Q: What are the two sequences?

A: The target is a putative nickel-responsive regulator from the Asgard group, possibly just one domain of it: MNENFQRFSVSLPKRLLEEFDQVIKKLGMSRSDAIRKAMRDYIIRNTKLLTPMEGIVVGSITLILDHEQKHGILDELNELQHQHLEIINASLHIHLNETDCMLVLPVRGNAQKIKDLSITLQAMPEIKELKLTLVSAGEKLE

The starting design is a 64-residue minibinder: MEDVLEGYKDDELLDVHEVIRGGKRYKVYLFRKNPNTLRVLVLIYNEGSKKLKRYISLTIYFKN

Predicted structure:
Amino acid sequence: MNENFQRFSVSLPKRLLEEFDQVIKKLGMSRSDAIRKAMRDYIIRNTKLLTPMEGIVVGSITLILDHEQKHGILDELNELQHQHLEIINASLHIHLNETDCMLVLPVRGNAQKIKDLSITLQAMPEIKELKLTLVSAGEKLE
Amino acid sequence: MEDVLEGYKDDELLDVHEVIRGGKRYKVYLFRKNPNTLRVLVLIYNEGSKKLKRYISLTIYFKN
Repeated sequence: MNENFQRFSVSLPKRLLEEFDQVIKKLGMSRSDAIRKAMRDYIIRNTKLLTPMEGIVVGSITLILDHEQKHGILDELNELQHQHLEIINASLHIHLNETDCMLVLPVRGNAQKIKDLSITLQAMPEIKELKLTLVSAGEKLE
Repeated sequence: MEDVLEGYKDDELLDVHEVIRGGKRYKVYLFRKNPNTLRVLVLIYNEGSKKLKRYISLTIYFKN
């Protein structure tokens, strides 16, 4: 009884809520329980994005994006890649369905610059999912 | 298992994940062959199938 609980409200697309409700019904969860778990999962995934890494790293950024909502989104993403040539040299573009594609960006370079790019990408409304994987580029360079 | 994966058996696996969209399942691998070489492999299946439909690969060589 002595816990600090907060209430908030959100507005969201009807279809998203309907899909969410169908999933949680099958899992036997209340909306409150499901939202709390979803928020914790989001925190865990994105805490790694915000964790400091030093030096040169290597890895990938994987995006799931909606290319139907904003005309020219793929051109915008291409321009971002050109602005970051020091860390991105190529991309793999896979069409997933009529609205979505997957972009896999192999990266190597300064860890903070790669994280900054990932944060910029994560903030774009057309980006549905972002997965960042980074490891040290080899600390044993002599 | 998948014959294509045999070519990556000596690589360091950095990540693997799946994306399910449009009736297909995409299994995405990130490998490091050596400190200057990164490899991406995407295996594509029809959803629910164990039979590989096709694959896509990309190899990136970094110069130091």

Q: Where does the binder sit?

A: Its four strands lie against a largely hydrophobic face of the target's strands, including Val58, Leu92, Ile94, Met102, Val104 and Pro106, with charged target residues such as Asp100, Arg108 and Lys131 nearby. All structures and binding outcomes here are computational predictions, with no experimental measurement behind them.

Q: The first candidate carries p.Ile60Ala, in binder strand 4, where isoleucine rests on target Pro106. What happens?

A: The modelled interface improves, and this becomes the current lead. Alanine still touches Pro106, while binder Leu58 gains target Ala90 and Ser91, and the backbone of binder Pro35 hydrogen-bonds to target Arg108. A smaller side chain probably lets the strand settle closer.

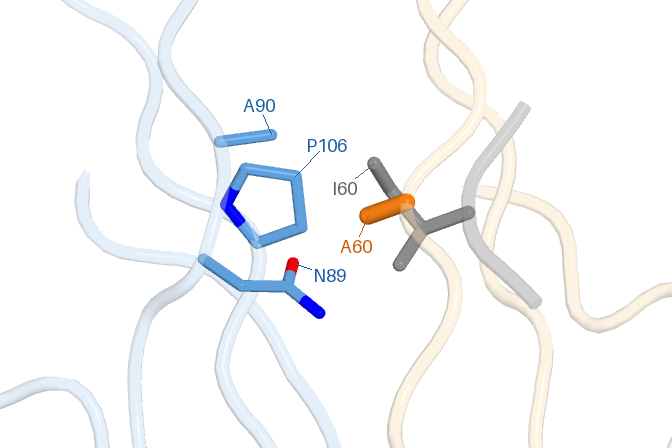
Binder p.Ile60Ala beside target Asn89, Ala90 and Pro106, with the old side chain gray, the new one orange and target residues blue. Only one of the repeated predictions is pictured each time, with dashes for its possible hydrogen bonds; the text follows the consensus of the predictions, so the two can differ.

Q: Binder Leu38, in strand 3, contacts target Val58 and Pro106. What about p.Leu38Gly?

A: It is expected to be a much weaker binder, with no reliable placement on the target. Glycine removes the hydrophobic side chain and may also loosen the strand.

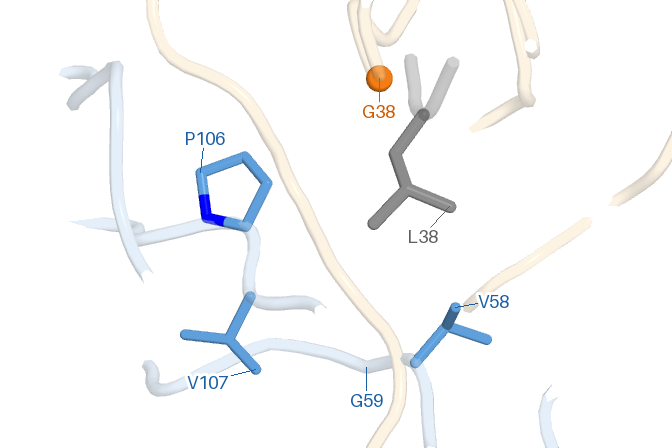
Binder p.Leu38Gly, overlaid on the earlier pose, near target Val58 and Pro106.

Q: In the same strand, Val40 lies against target Val104. How does p.Val40Ile fare?

A: It underperforms badly in silico, and its binding position is uncertain. Isoleucine adds just a methyl group, which suggests there is little spare room here.

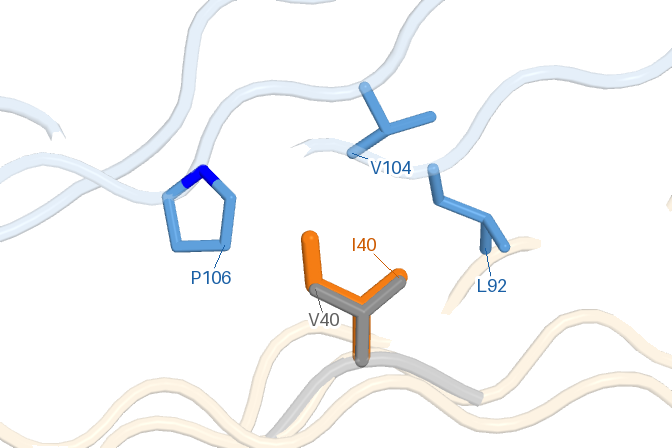
Binder p.Val40Ile, overlaid on the earlier pose, near target Leu92, Val104 and Pro106.

Q: And p.Lys63Glu, at a loop lysine that only grazes target Arg108?

A: The modelled interface deteriorates sharply, leaving no dependable arrangement. A negative charge near arginine might seem helpful, and the contacts do not explain the result.

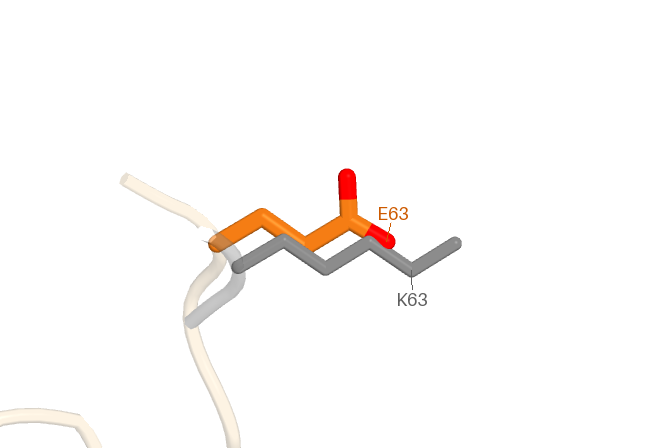
Binder p.Lys63Glu, overlaid on the earlier pose, with no target residue close enough to draw.

Q: Binder Arg32, in strand 2, hydrogen-bonds to the backbone of target Ala137. What does p.Arg32Lys do?

A: This candidate is expected to be a far weaker binder and finds no convincing pose. Lysine keeps the charge, so arginine's reach or its hydrogen-bonding geometry may be what matters.

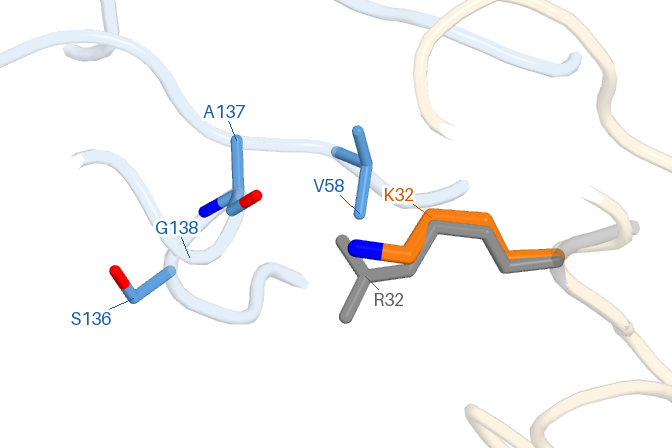
Binder p.Arg32Lys, overlaid on the earlier pose, near target Val58, Ser136 and Ala137.

Q: In strand 1, Arg21 touches target Leu96 and forms salt bridges with target Asp100 and Glu129. What follows from p.Arg21Phe?

A: It outperforms the current lead in silico and replaces it. The ring sits against target Ile64, Leu96 and Asp100. Elsewhere, binder Val28 shifts from target Met102 to Val104, binder Leu14 and Val42 gain hydrophobic contacts, and binder Asp15 loses its salt bridge to target Lys131. Covering hydrophobic surface seems worth more here than pairing charges.

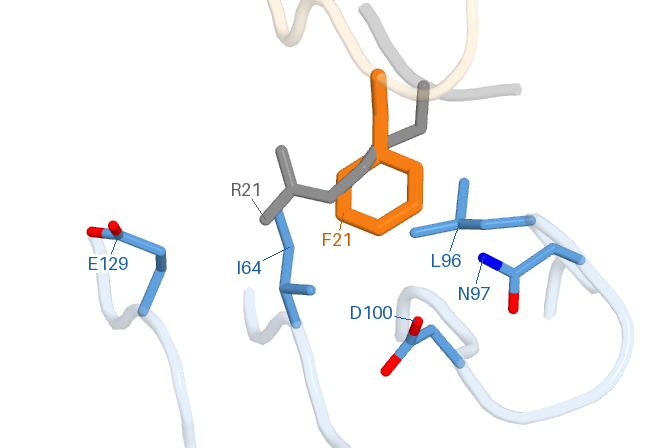
Binder p.Arg21Phe among target Ile64, Leu96, Asp100 and Glu129.

Q: In strand 4, Ala60 touches target Pro106, and the backbone of Tyr61 hydrogen-bonds to target Asn89. What about p.Ala60Ser with p.Tyr61Glu?

A: The pair is expected to make a stronger binder, and both are carried forward. Serine keeps the Pro106 contact and adds a hydrogen bond to Asn89, while glutamate retains the backbone bond. A small polar side chain plausibly suits this spot, but neither mutation can be credited alone.

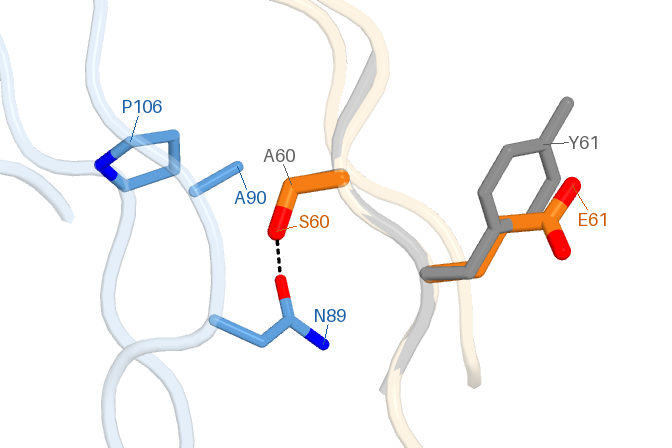
Binder p.Ala60Ser and p.Tyr61Glu beside target Asn89, Ala90 and Pro106.

Q: Binder Leu58, also in strand 4, spans target Ala90, Ser91, Leu92 and Pro106. How does p.Leu58Val compare?

A: It performs about the same in silico, so the current lead stays. The shorter side chain keeps only Ser91 and Leu92, while binder Phe62 picks up target Ile87, perhaps compensating.

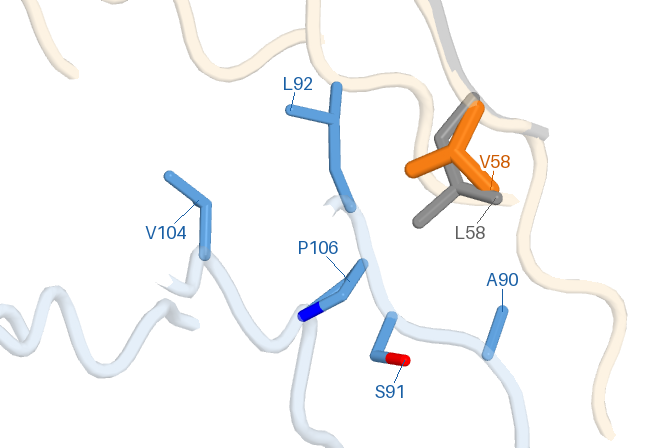
Binder p.Leu58Val near target Ala90, Ser91, Leu92 and Pro106.

Q: In strand 1, His17 hydrogen-bonds to target Thr62 and touches Lys131, while Phe21 covers target Ile64, Leu96 and Asp100. What do p.His17Arg and p.Phe21His do together?

A: The modelled interface deteriorates. Arginine hydrogen-bonds to target Thr62 and Thr133 but brings positive charge close to Lys131. The new histidine hydrogen-bonds to Asp100 but misses Ile64, and binder Val19 loses target Met102. Repulsion, reduced hydrophobic cover or both could be responsible.

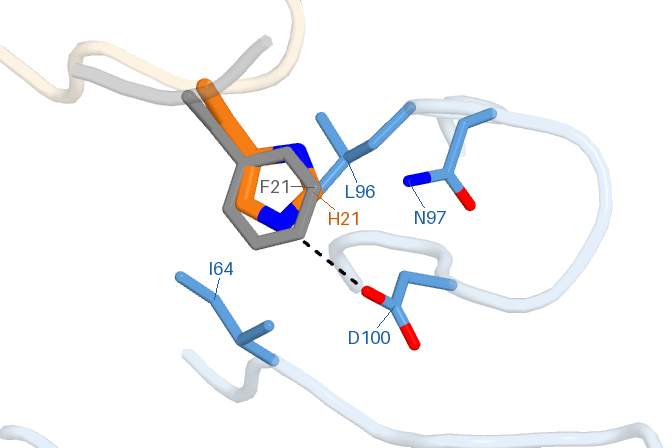
Binder p.Phe21His near target Ile64, Leu96 and Asp100.

Q: The binder's loop residue Phe62 lies against target Asn89, Val107 and Arg108. What is the effect of p.Phe62Ala?

A: A weaker binder is expected. Alanine reaches only Arg108, and binder Asn36 loses its hydrogen bond to that residue. The ring probably both fills space and steadies the neighboring contacts.

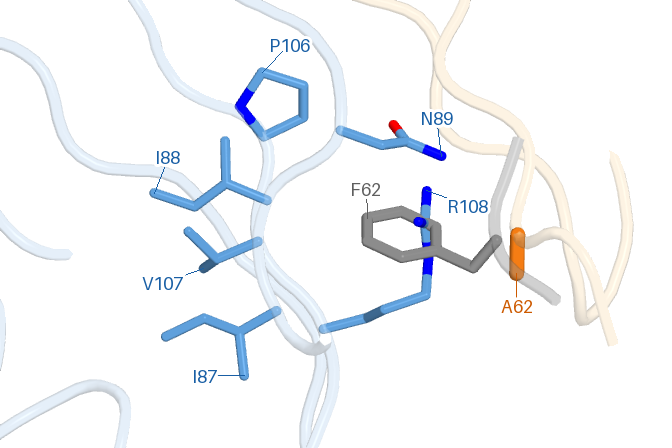
Binder p.Phe62Ala near target Asn89, Val107 and Arg108.

Q: What about p.Phe21Thr alone, replacing the ring over target Ile64, Leu96 and Asp100?

A: This candidate underperforms in silico. Threonine touches only Leu96. Together with the arginine and histidine variants, this suggests that the position favors a large nonpolar side chain.

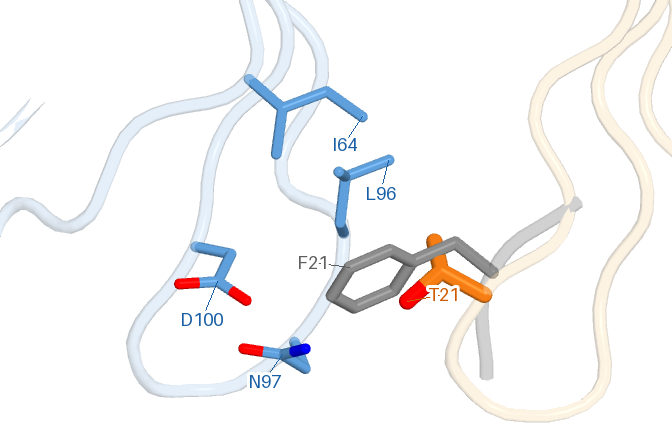
Binder p.Phe21Thr near target Ile64, Leu96 and Asp100.

Q: Binder Tyr26, in strand 2, rests on target Ile94, Leu96 and Met102. How does p.Tyr26Trp do?

A: With tryptophan, the modelled interface deteriorates. It touches the same residues, so the contacts give no explanation, though the larger ring may fit less comfortably.

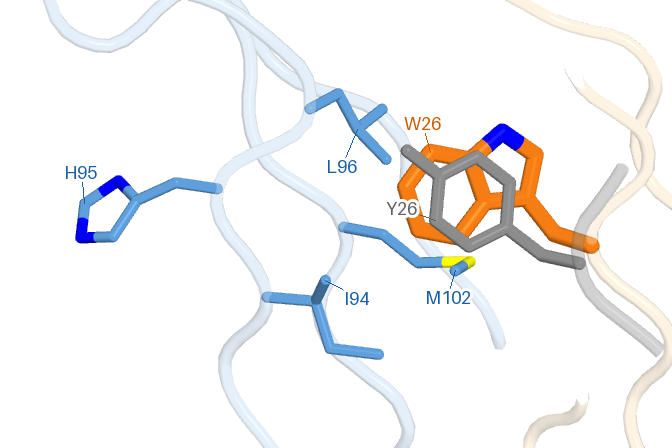
Binder p.Tyr26Trp against target Ile94, Leu96 and Met102.

Q: Glu12, in binder strand 1, has no lasting contact with the target. What happens with p.Glu12Asn?

A: The modelled interface is essentially unchanged, and the mutation is not kept. Asparagine also stays clear of the target, which probably explains the tolerance. Binder Arg32 gains contact with target Ala137, while binder Phe21 loses target Ile64.

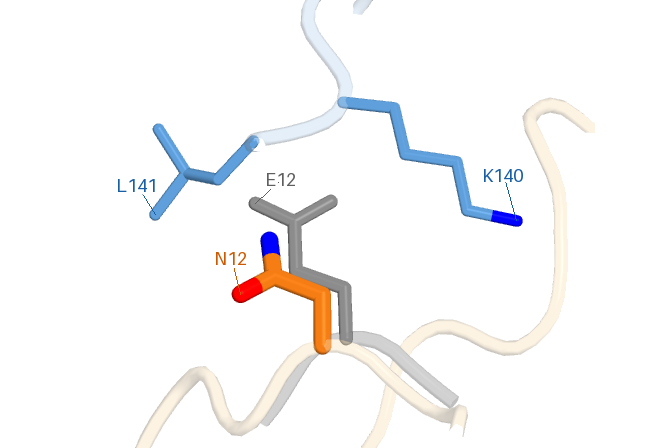
Binder p.Glu12Asn with target Lys140 and Leu141.

Q: Binder His17 bonds to target Thr62 and touches Lys131, while Ser57, in strand 4, just brushes target Leu92. What of p.His17Leu with p.Ser57Leu?

A: They underperform by a wide margin in silico. Leu17 touches Thr62 and Lys131 without the hydrogen bond, and Leu57 makes no consistent target contact. Packing shifts too: binder Val28 moves from target Val104 to Met102, and binder Val40 loses target Pro106. Although binder Asp15 regains its salt bridge, the lost bond or altered packing may outweigh it; the mutations' effects cannot be separated.

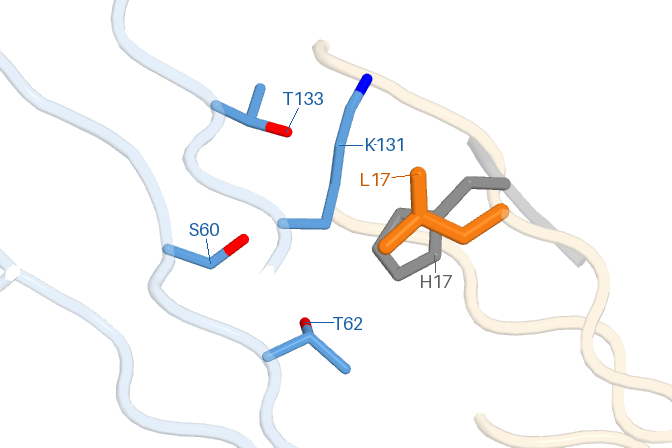
Binder p.His17Leu near target Thr62, Lys131 and Thr133.

Q: The binder's C-terminal Asn64 hydrogen-bonds to target Arg108. What does p.Asn64Gln change?

A: Predicted binding stays about level, and the current lead stands. Glutamine only skims Arg108, so this terminal hydrogen bond appears to contribute little.

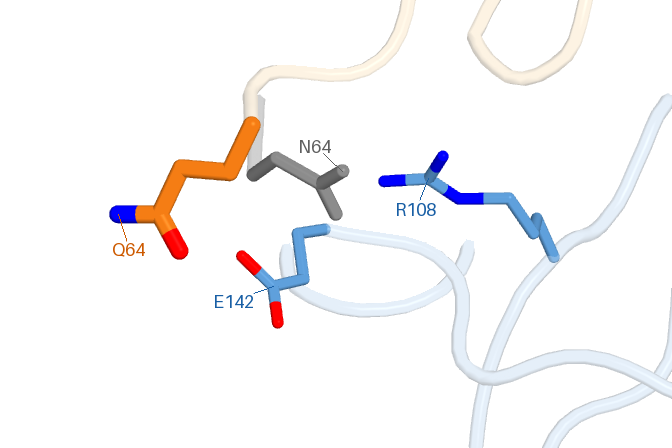
Binder p.Asn64Gln with target Arg108 and Glu142.

Q: And p.Leu58Tyr, where leucine meets target Ala90, Ser91, Leu92 and Pro106?

A: Here the modelled interface deteriorates severely. Tyrosine keeps only Ala90 and Leu92, and binder Tyr26 loses target Ile94. Since valine is tolerated, excess bulk is a likelier cause than lost contacts alone.

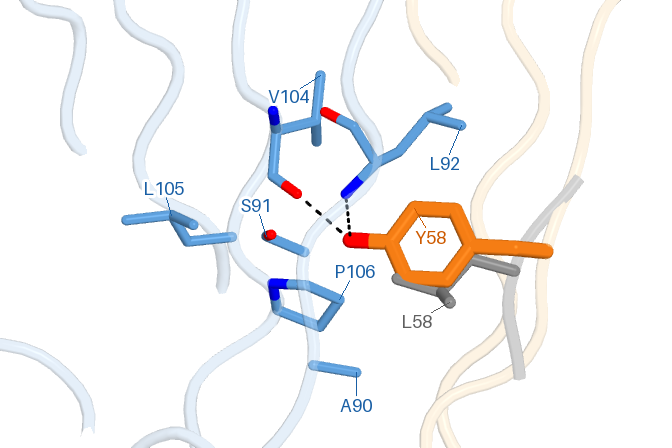
Binder p.Leu58Tyr near target Ala90, Leu92, Val104 and Pro106.

Q: In strand 1, Glu12 is clear of the target and Leu14 contacts target Val58 and Val135. How do p.Glu12Gln and p.Leu14Met fare together?

A: The combination is expected to be a weaker binder. Methionine keeps both valines, and glutamine grazes target Leu141. Binder Tyr26 loses target Ile94, binder Leu30 loses target Ser60, and binder Arg32 approaches the like-charged target Arg108. A shifted fit may be the cause, but neither mutation is isolated.

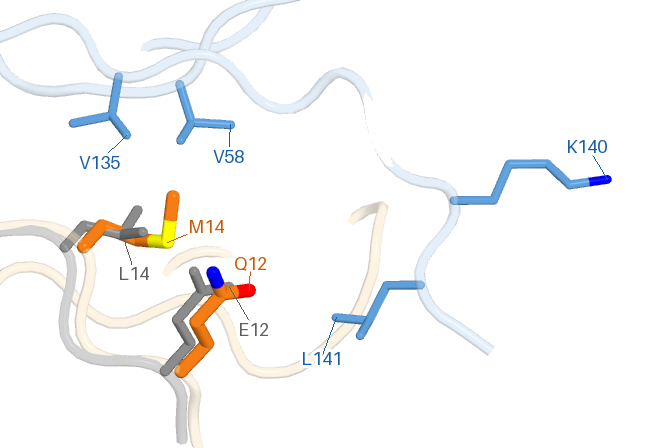
Binder p.Glu12Gln and p.Leu14Met with target Val58, Val135 and Leu141.

Q: What about p.Leu14Pro, at that same leucine on target Val58 and Val135?

A: It underperforms heavily in silico, with no trustworthy bound structure. Proline lacks a backbone amide hydrogen and probably distorts the strand, besides giving up leucine's reach.

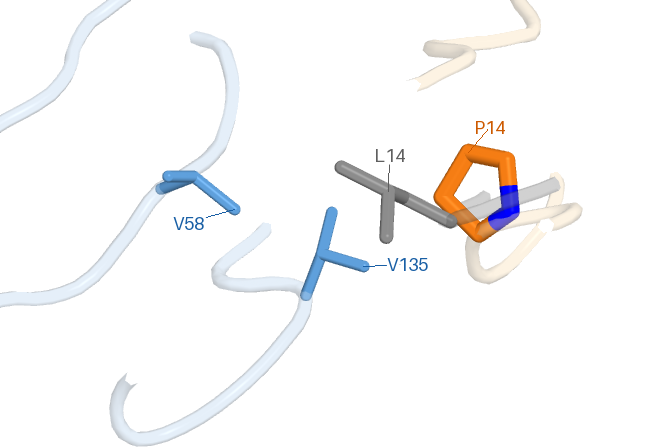
Binder p.Leu14Pro, overlaid on the earlier pose, near target Val58 and Val135.

Q: Which design comes out best overall?

A: The one carrying p.Arg21Phe, p.Ile60Ser and p.Tyr61Glu relative to the start. It is expected to be a much stronger binder, and its interface is predicted with confidence: MEDVLEGYKDDELLDVHEVIFGGKRYKVYLFRKNPNTLRVLVLIYNEGSKKLKRYISLTSEFKN

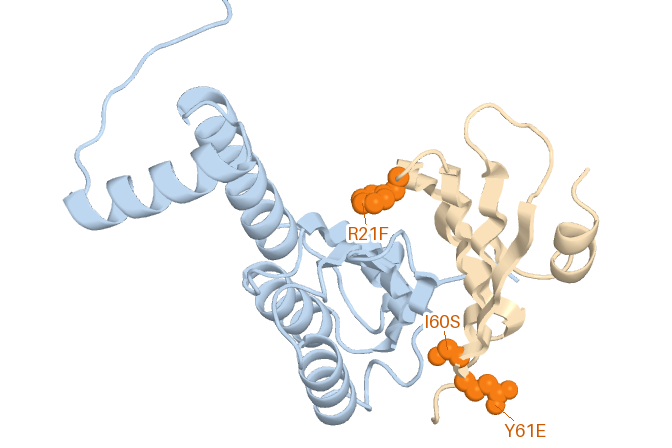
The final complex, with the target pale blue, the binder pale orange and side chains that differ from the start as orange spheres.

Q: What does this target want from a binder?

A: The predictions favor closely fitted aliphatic side chains on the target's hydrophobic face: binder Leu14 and Leu38 on target Val58, binder Val40 on target Val104, and leucine or valine at binder position 58 on target Leu92. They favor aromatic rings at binder Phe21 and Tyr26, around target Leu96, and at binder Phe62, by target Val107 and Arg108.

Binder position 60 does best small, with serine able to bond to target Asn89. Arg32 and Lys63 are worth keeping, as probably is His17, though it is only changed alongside other mutations. Positions 12 and 64 tolerate a similar polar residue.

The predictions disfavor extra bulk at binder positions 26, 40 and 58, small replacements for Phe21 or Phe62, and glycine at 38 or proline at 14, where the strands meet the target.